Client: Which surface does this nanobody cover on its target, the biotin/lipoyl-binding carrier protein from Actinomycetes?

Target sequence: MPGRRGSPSQAPPHRHLTGGRTGGAPVAEEVRAEMVANVWKVVAAQGDTVDDGDVLVILESMKMEIPVVVETAGTVTELRVGEGDVVQEGDVIAVID

Starting nanobody: QVQLQESGGGSVQAGGSLKLSCAASGRTFKIIVMGWFRQAPGQDREFVATIYSKGIANYADSVKGRFTISRDNAKNTGYLQMNSLKPEDTAVYYCAAQVYISGPDPGLYWYWGQGTQVTVSS

Predicted starting complex, target first:
């Protein structure tokens, strides 16, 4: 359906879903895709300092825009996707440390 | 929690212009995207435009080149400049925002304004 891009939805809250956040010293966060999607825009760059709520990338799935946001402040140490890529559920998009 | 307040609606002649504003207020929040949607009588609500905090914007084909979305992040306010208005642009215009709320139950939440009427006479 052309023209449905950018429509608001009642999307589930984005949560940091990786299991890598366990006790001790701060642990790098792996930000993963929650579903198959296209990478529409890459907003952050490797080396950026980000705060919680900052957008890393904007995905597109089923003609809906899905911002992927940081939930813990840090530095983007890896960015593993580019605009136009297709991601699968579980693929690492970025690493925040 | 977060409240959106639209302003700037009204009546104009075809070919005229209006500028809508949407001010967000409430507890600590970060607005990821602000947008405008519209609903004419007897029709479904349709997408008009969105803008992300870093300025990435998207438009419905029917308004490209005539409407411009912008935002002032410091004021938590979005704007829709509507030029070259046509009678078919007549609708209630709703502001919407997707907001990141931190805290014990962090997440992304959509909020909607009450709507503002835009009427374009031929």
């Amino acid at each position: 359906m052309p023209g449905r891009r950018g429509s608001p939805s009642q999307a589930p809250p984005h949560r940091h879903l990786t299991g890598g956040r366990t006790g001790g010293a701060p642990v790098a966060e792996e930000v993963r895709a929650e579903m198959v999607a296209n990478v529409w825009k890459v907003v952050a760059a490797q080396g950026d300092t980000v705060d919680d709520g900052d957008v890393l990338v904007i995905l597109e799935s089923m003609k809906m825009e899905i911002p992927v946001v940081v939930e813990t402040a840090g530095t983007v140490t890896e960015l593993r996707v580019g605009e136009g890529d297709v991601v699968q559920e579980g693929d690492v998009i970025a690493v925040i440390d | 929690q977060v409240q959106l307040q639209e302003s700037g609606g009204g009546s104009v002649q075809a070919g005229g212009s209006l500028k809508l504003s949407c001010a967000a207020s409430g507890r600590t929040f970060k607005i990821i995207v602000m947008g405008w949607f519209r609903q004419a009588p007897g029709q479904d609500r349709e997408f008009v435009a969105t803008i992300y905090s870093k300025g990435i914007a998207n438009y419905a084909d029917s308004v490209k080149g005539r409407f411009t979305i912008s935002r002032d992040n410091a004021k938590n306010t979005g704007y829709l400049q509507m030029n070259s208005l046509k009678p078919e642009d007549t609708a209630v215009y709703y502001c919407a925002a997707q907001v990141y709320i931190s805290g014990p139950d962090p997440g992304l939440y959509w909020y909607w304004g009450q709507g503002t009427q835009v009427t374009v006479s031929s």

Consultant: It covers the target's strand residues Trp40, Ile58, Pro67 and Val69, a largely hydrophobic patch with Glu65 alongside, plus the acidic Asp52–Asp54 loop and part of the N-terminal tail. Numbering is sequential along each chain, without an antibody scheme, and all changes are in the binder. Every structure and binding outcome here is a prediction, with no measured affinity behind it.

Client: What does A96V/Y109N do?

Consultant: It underperforms the start badly in silico. Neither CDR3 residue holds a steady target contact beforehand, and the variant has no reliable pose. Contacts don't explain this, though a disturbed loop shape might.

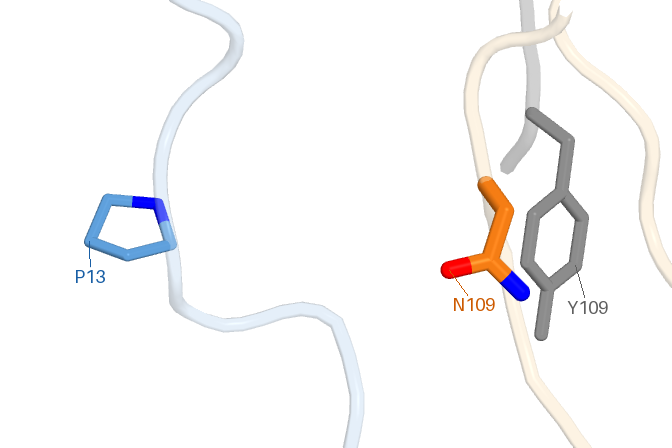
Y109N near target Pro13, with the old side chain gray, the new one orange and target residues blue. Throughout, dashed lines are the polar contacts of just the one model drawn; only those that persist from model to model count as bonds in the text.

Client: And Y52P/G107L?

Consultant: That is a far poorer predicted binder, with no trustworthy placement. Tyr52 in CDR2 lies against target Ile58 and Pro67 and hydrogen-bonds to Glu65, a double role proline cannot fill. Gly107 in CDR3 has no stable contact, but its replacement could also contribute.

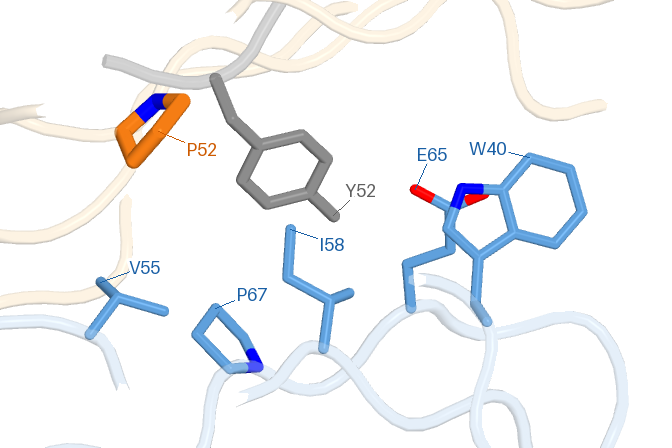
Y52P with target Ile58, Glu65 and Pro67.

Client: What about Y52H/Q98Y?

Consultant: It comes out far behind in the prediction. Histidine is aromatic and can hydrogen-bond, but may be too short to reach target Glu65 as tyrosine does. Gln98 in CDR3 only grazes target Pro67. With no credible pose, the blame stays undivided.

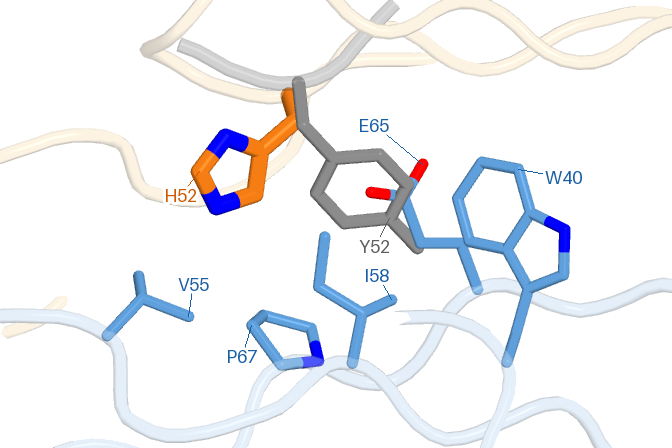
Y52H with target Ile58, Glu65 and Pro67.

Client: How does D105N/Y109F fare?

Consultant: It outperforms the start in silico and becomes the baseline. Phe109, lacking tyrosine's hydroxyl, gains contact with target His16. Position 105 in CDR3 stays off the target, though shedding a negative charge might suit an acidic partner. Neither change can take the credit alone.

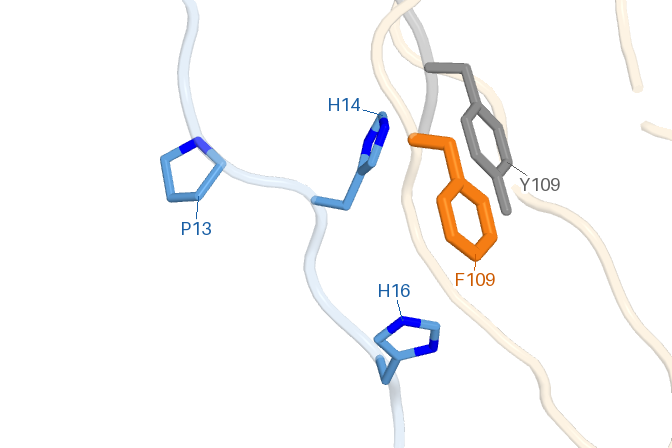
Y109F with target Pro13, His14 and His16.

Client: What happens with I32Y/W110M?

Consultant: The pair is computed to be strongly unfavorable, and no convincing pose emerges. Ile32 in CDR1 touches target Pro67, where tyrosine may be too bulky. Trp110 in CDR3 rests on target Pro12 and makes a backbone hydrogen bond to His14; methionine gives up its broad ring.

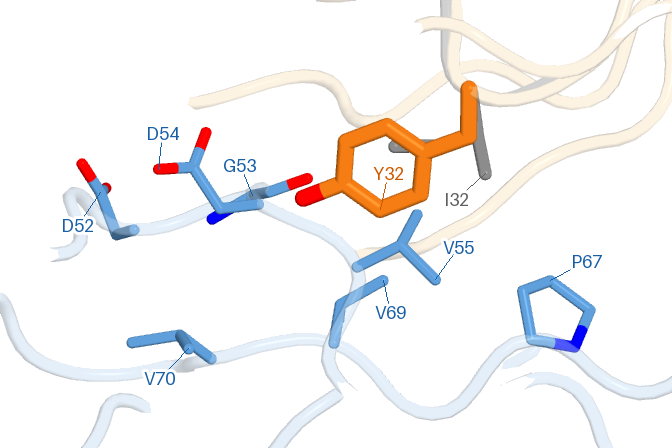
I32Y overlaid on the baseline pose, near target Val55, Pro67 and Val69.

Client: And Y52I/S102Y?

Consultant: Expect a much weaker binder, with no dependable pose. Isoleucine keeps hydrophobic character but cannot supply Tyr52's hydrogen bond to target Glu65. Ser102 in CDR3 merely brushes target Asp52, so a large ring there could add crowding.

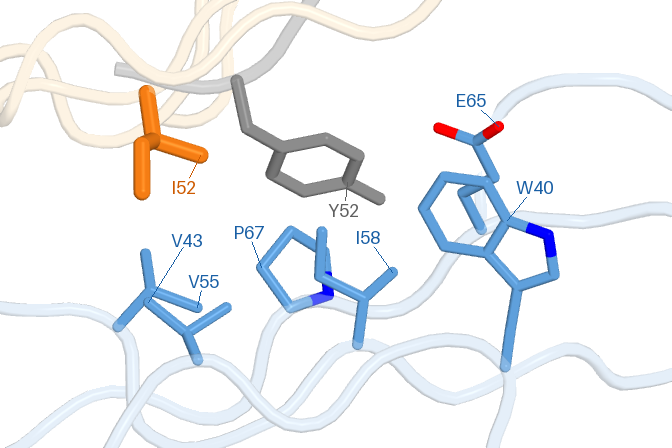
Y52I with target Ile58, Glu65 and Pro67.

Client: What does K30G/L108W give?

Consultant: It falls far behind in the prediction, leaving the placement unresolved. Glycine removes CDR1 Lys30's salt bridge to target Asp54, its hydrogen bond to Asp52's backbone and its contact with Gly53. Leu108 in CDR3 sits against target Val69 and pairs backbones with Arg15, an arrangement tryptophan may overfill.

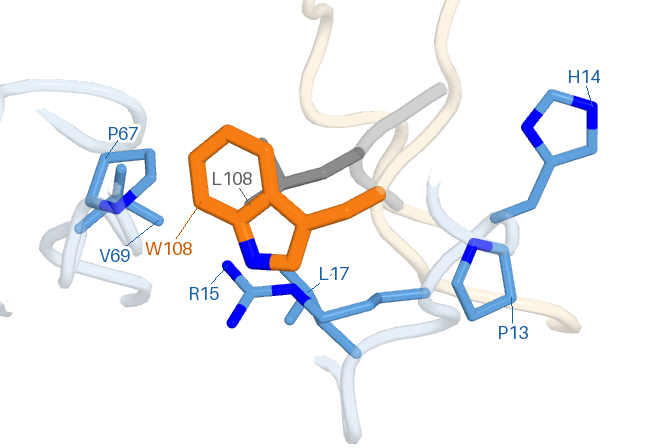
L108W overlaid on the baseline pose, near target Arg15, Pro67 and Val69.

Client: How about Y100T/G107A?

Consultant: This is a much poorer predicted binder, without a settled pose. Tyr100 in CDR3 spans target Leu17, Asp52 and Gly53 and hydrogen-bonds to Asp52; threonine probably lacks the reach. Gly107 only skims the target's tail from Arg15 to Leu17.

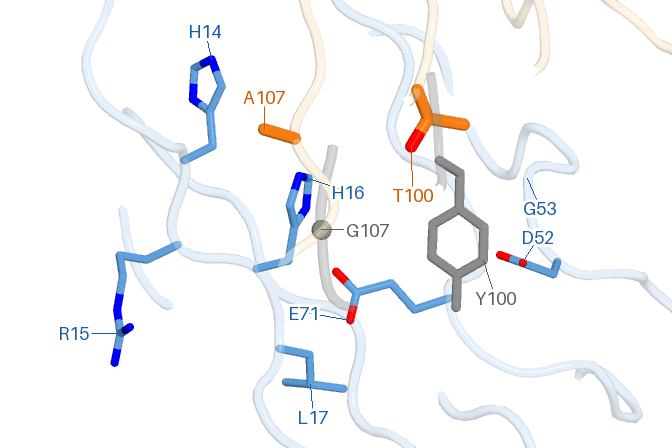
Y100T/G107A with target Arg15, His16, Leu17, Asp52 and Gly53.

Client: And Y100D/L108Q?

Consultant: In silico it underperforms by a wide margin. Aspartate replaces Tyr100's ring with a negative charge near target Asp52, while glutamine brings a polar group to Leu108's contact with target Val69. Both are plausible mismatches, but no reliable pose shows their effects.

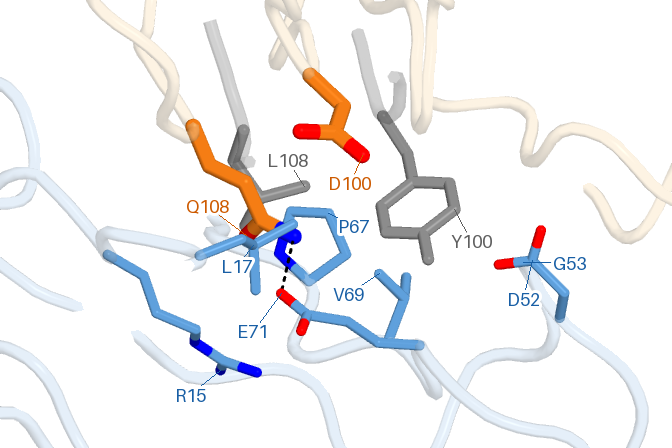
Y100D/L108Q with target Leu17, Asp52, Gly53 and Val69.

Client: What comes of L108H/F109H?

Consultant: They are computed to be very unfavorable together, and the pose becomes uncertain. Polar rings replace both Leu108, against target Val69, and Phe109, against target His16. Either substitution could be responsible.

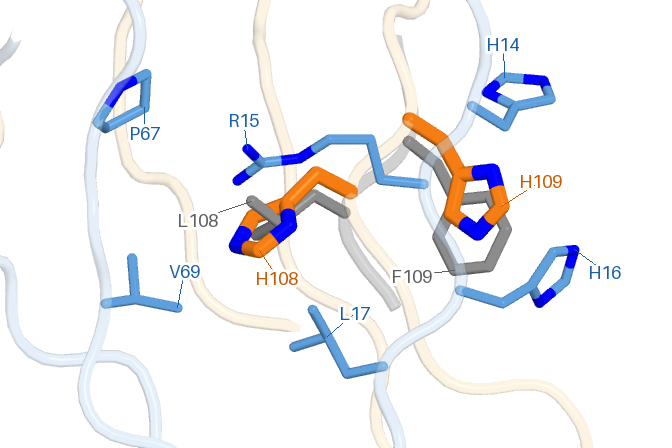
L108H/F109H overlaid on the baseline pose, near target Arg15, His16 and Val69.

Client: And L108Y/F109N?

Consultant: A far weaker binder is expected, with no credible placement. Tyrosine may be too large for leucine's spot beside target Val69, and asparagine removes the ring that meets target His16.

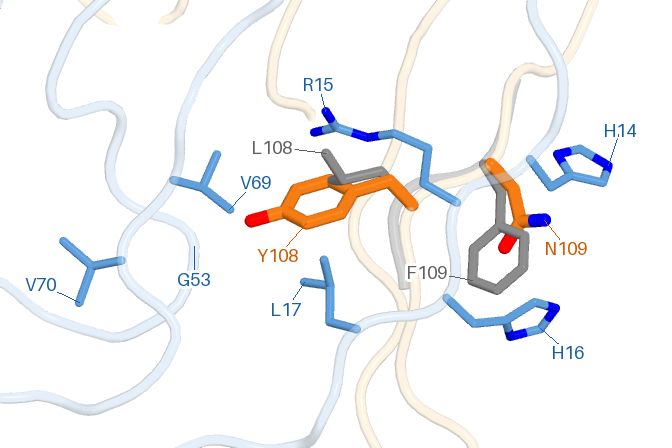
L108Y/F109N overlaid on the baseline pose, near target Arg15, His16 and Val69.

Client: How does Q98L/P104S do?

Consultant: It lands far behind the baseline in the prediction and lacks a trustworthy pose. Gln98 hardly reaches target Pro67 and Pro104 has no lasting contact, so contacts offer little explanation. Losing proline's rigidity might loosen CDR3.

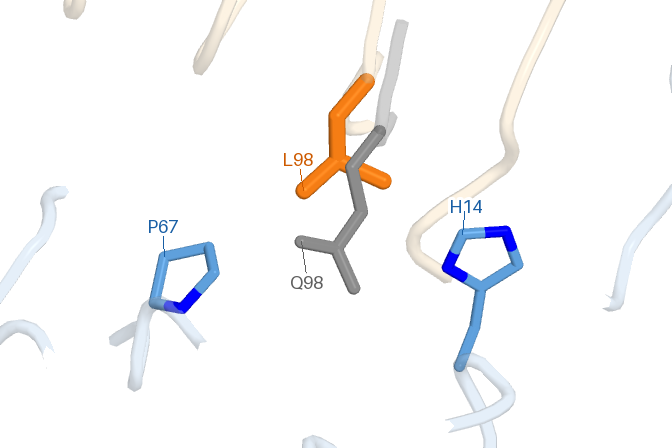
Q98L with target His14 and Pro67.

Client: What about F29S/G107H?

Consultant: This is a better predicted binder and becomes the baseline. Position 29 in CDR1 has no steady contact either way, and His107 only grazes target Arg15 and Leu17. The gains lie elsewhere: binder Thr50 hydrogen-bonds to target Glu65, binder Tyr100 meets target Val69, and binder Pro106 meets target Glu71. That suggests the loops settle differently, through either change or both.

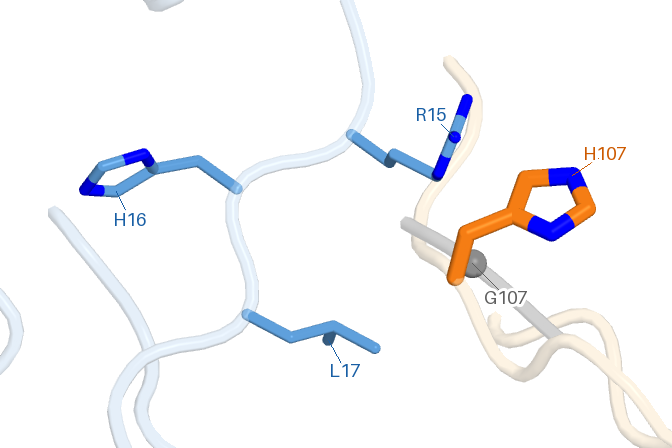
G107H with target Arg15, His16 and Leu17.

Client: And N58H/H107I?

Consultant: The pair underperforms heavily in silico, with no dependable pose. Asn58 in CDR2 nestles against target Trp40 and hydrogen-bonds to Glu65, a geometry the larger histidine may not reproduce. Isoleucine also alters His107's light touch on the target's tail.

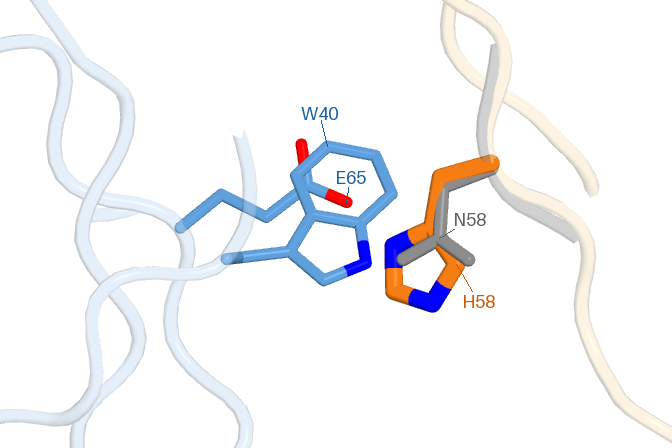
N58H with target Trp40 and Glu65.

Client: What does I32V/F109H do?

Consultant: It comes out ahead in the prediction and is carried forward. Ile32 only skims target Gly53, Val55, Pro67 and Val69, whereas the smaller valine sits firmly against Pro67, perhaps a closer fit. Position 109 has no steady contact before or after, and binder Trp112 loses touch with target Ser7. Credit remains unassigned, but His109 is tolerated here, casting suspicion on L108H in the earlier pairing.

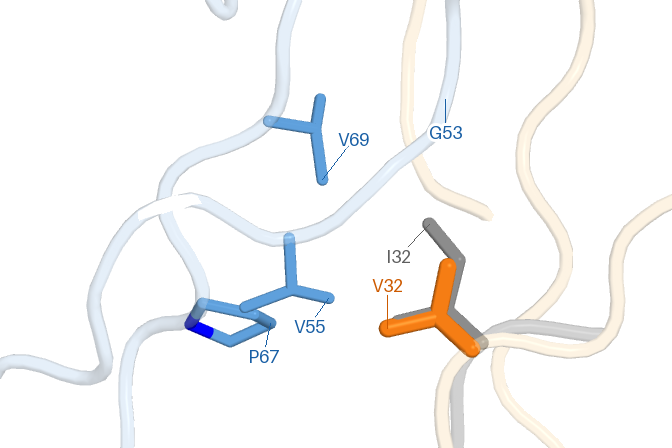
I32V with target Gly53, Val55, Pro67 and Val69.

Client: How about T50R/L108Q?

Consultant: That is computed to be highly unfavorable, and no convincing pose forms. Arginine could in principle pair with target Glu65, but may be too long for the space where CDR2's Thr50 hydrogen-bonds to it. Glutamine again replaces the hydrophobic Leu108 beside target Val69.

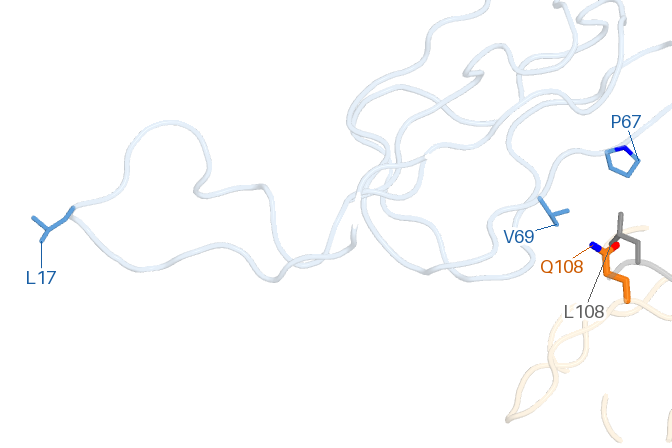
L108Q with target Leu17, Pro67 and Val69.

Client: And Y52V/L108W?

Consultant: It is expected to be a much weaker binder, with its placement unresolved. Valine offers neither Tyr52's ring for target Ile58 and Pro67 nor its hydroxyl for Glu65, and tryptophan may again crowd target Val69.

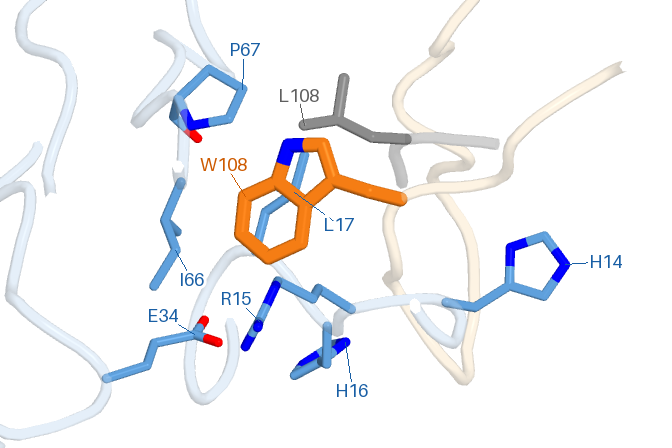
L108W overlaid on the baseline pose, near target Leu17, Ile66 and Pro67.

Client: Which design is best overall?

Consultant: The baseline carrying F29S/I32V/D105N/G107H/Y109H. It far outperforms the start in silico, though its predicted interface is only moderately confident.

Final sequence: QVQLQESGGGSVQAGGSLKLSCAASGRTSKIVVMGWFRQAPGQDREFVATIYSKGIANYADSVKGRFTISRDNAKNTGYLQMNSLKPEDTAVYYCAAQVYISGPNPHLHWYWGQGTQVTVSS

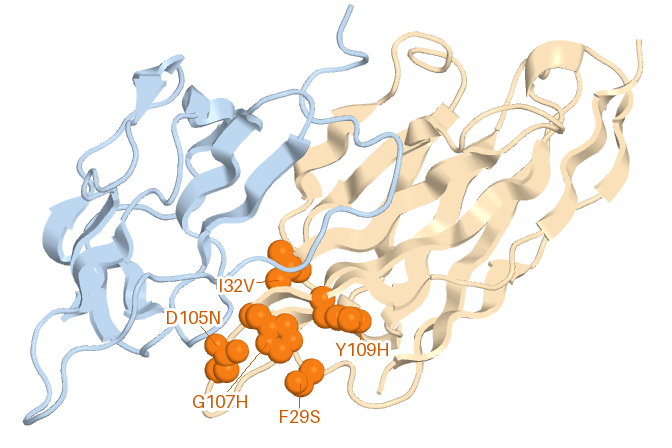
The final complex, target pale blue and binder pale orange, with side chains that differ from the start as orange spheres.

Client: So what does this target want from a binder?

Consultant: The predictions favor hydrogen-bond donors around target Glu65, supplied by binder Thr50, Tyr52 and Asn58, with Tyr52's ring also covering target Ile58 and Pro67. They favor aliphatic side chains on the hydrophobic patch: binder Val32 on target Pro67, binder Ile56 by target Trp40, and binder Leu108 on target Val69. At the target's acidic loop, they favor binder Lys30's positive charge opposite Asp54 and binder Tyr100's ring across Asp52 and Gly53. Contacts with the target's tail shift between designs and look less dependable.

The predictions argue against replacing binder Tyr52, shortening Lys30 or Tyr100, enlarging positions 32, 50 or 58, or putting polar or bulky groups at 108. Since changes come in pairs, each of these cautions is an inference. The favored designs keep the central side chains and adjust the loop residues around them.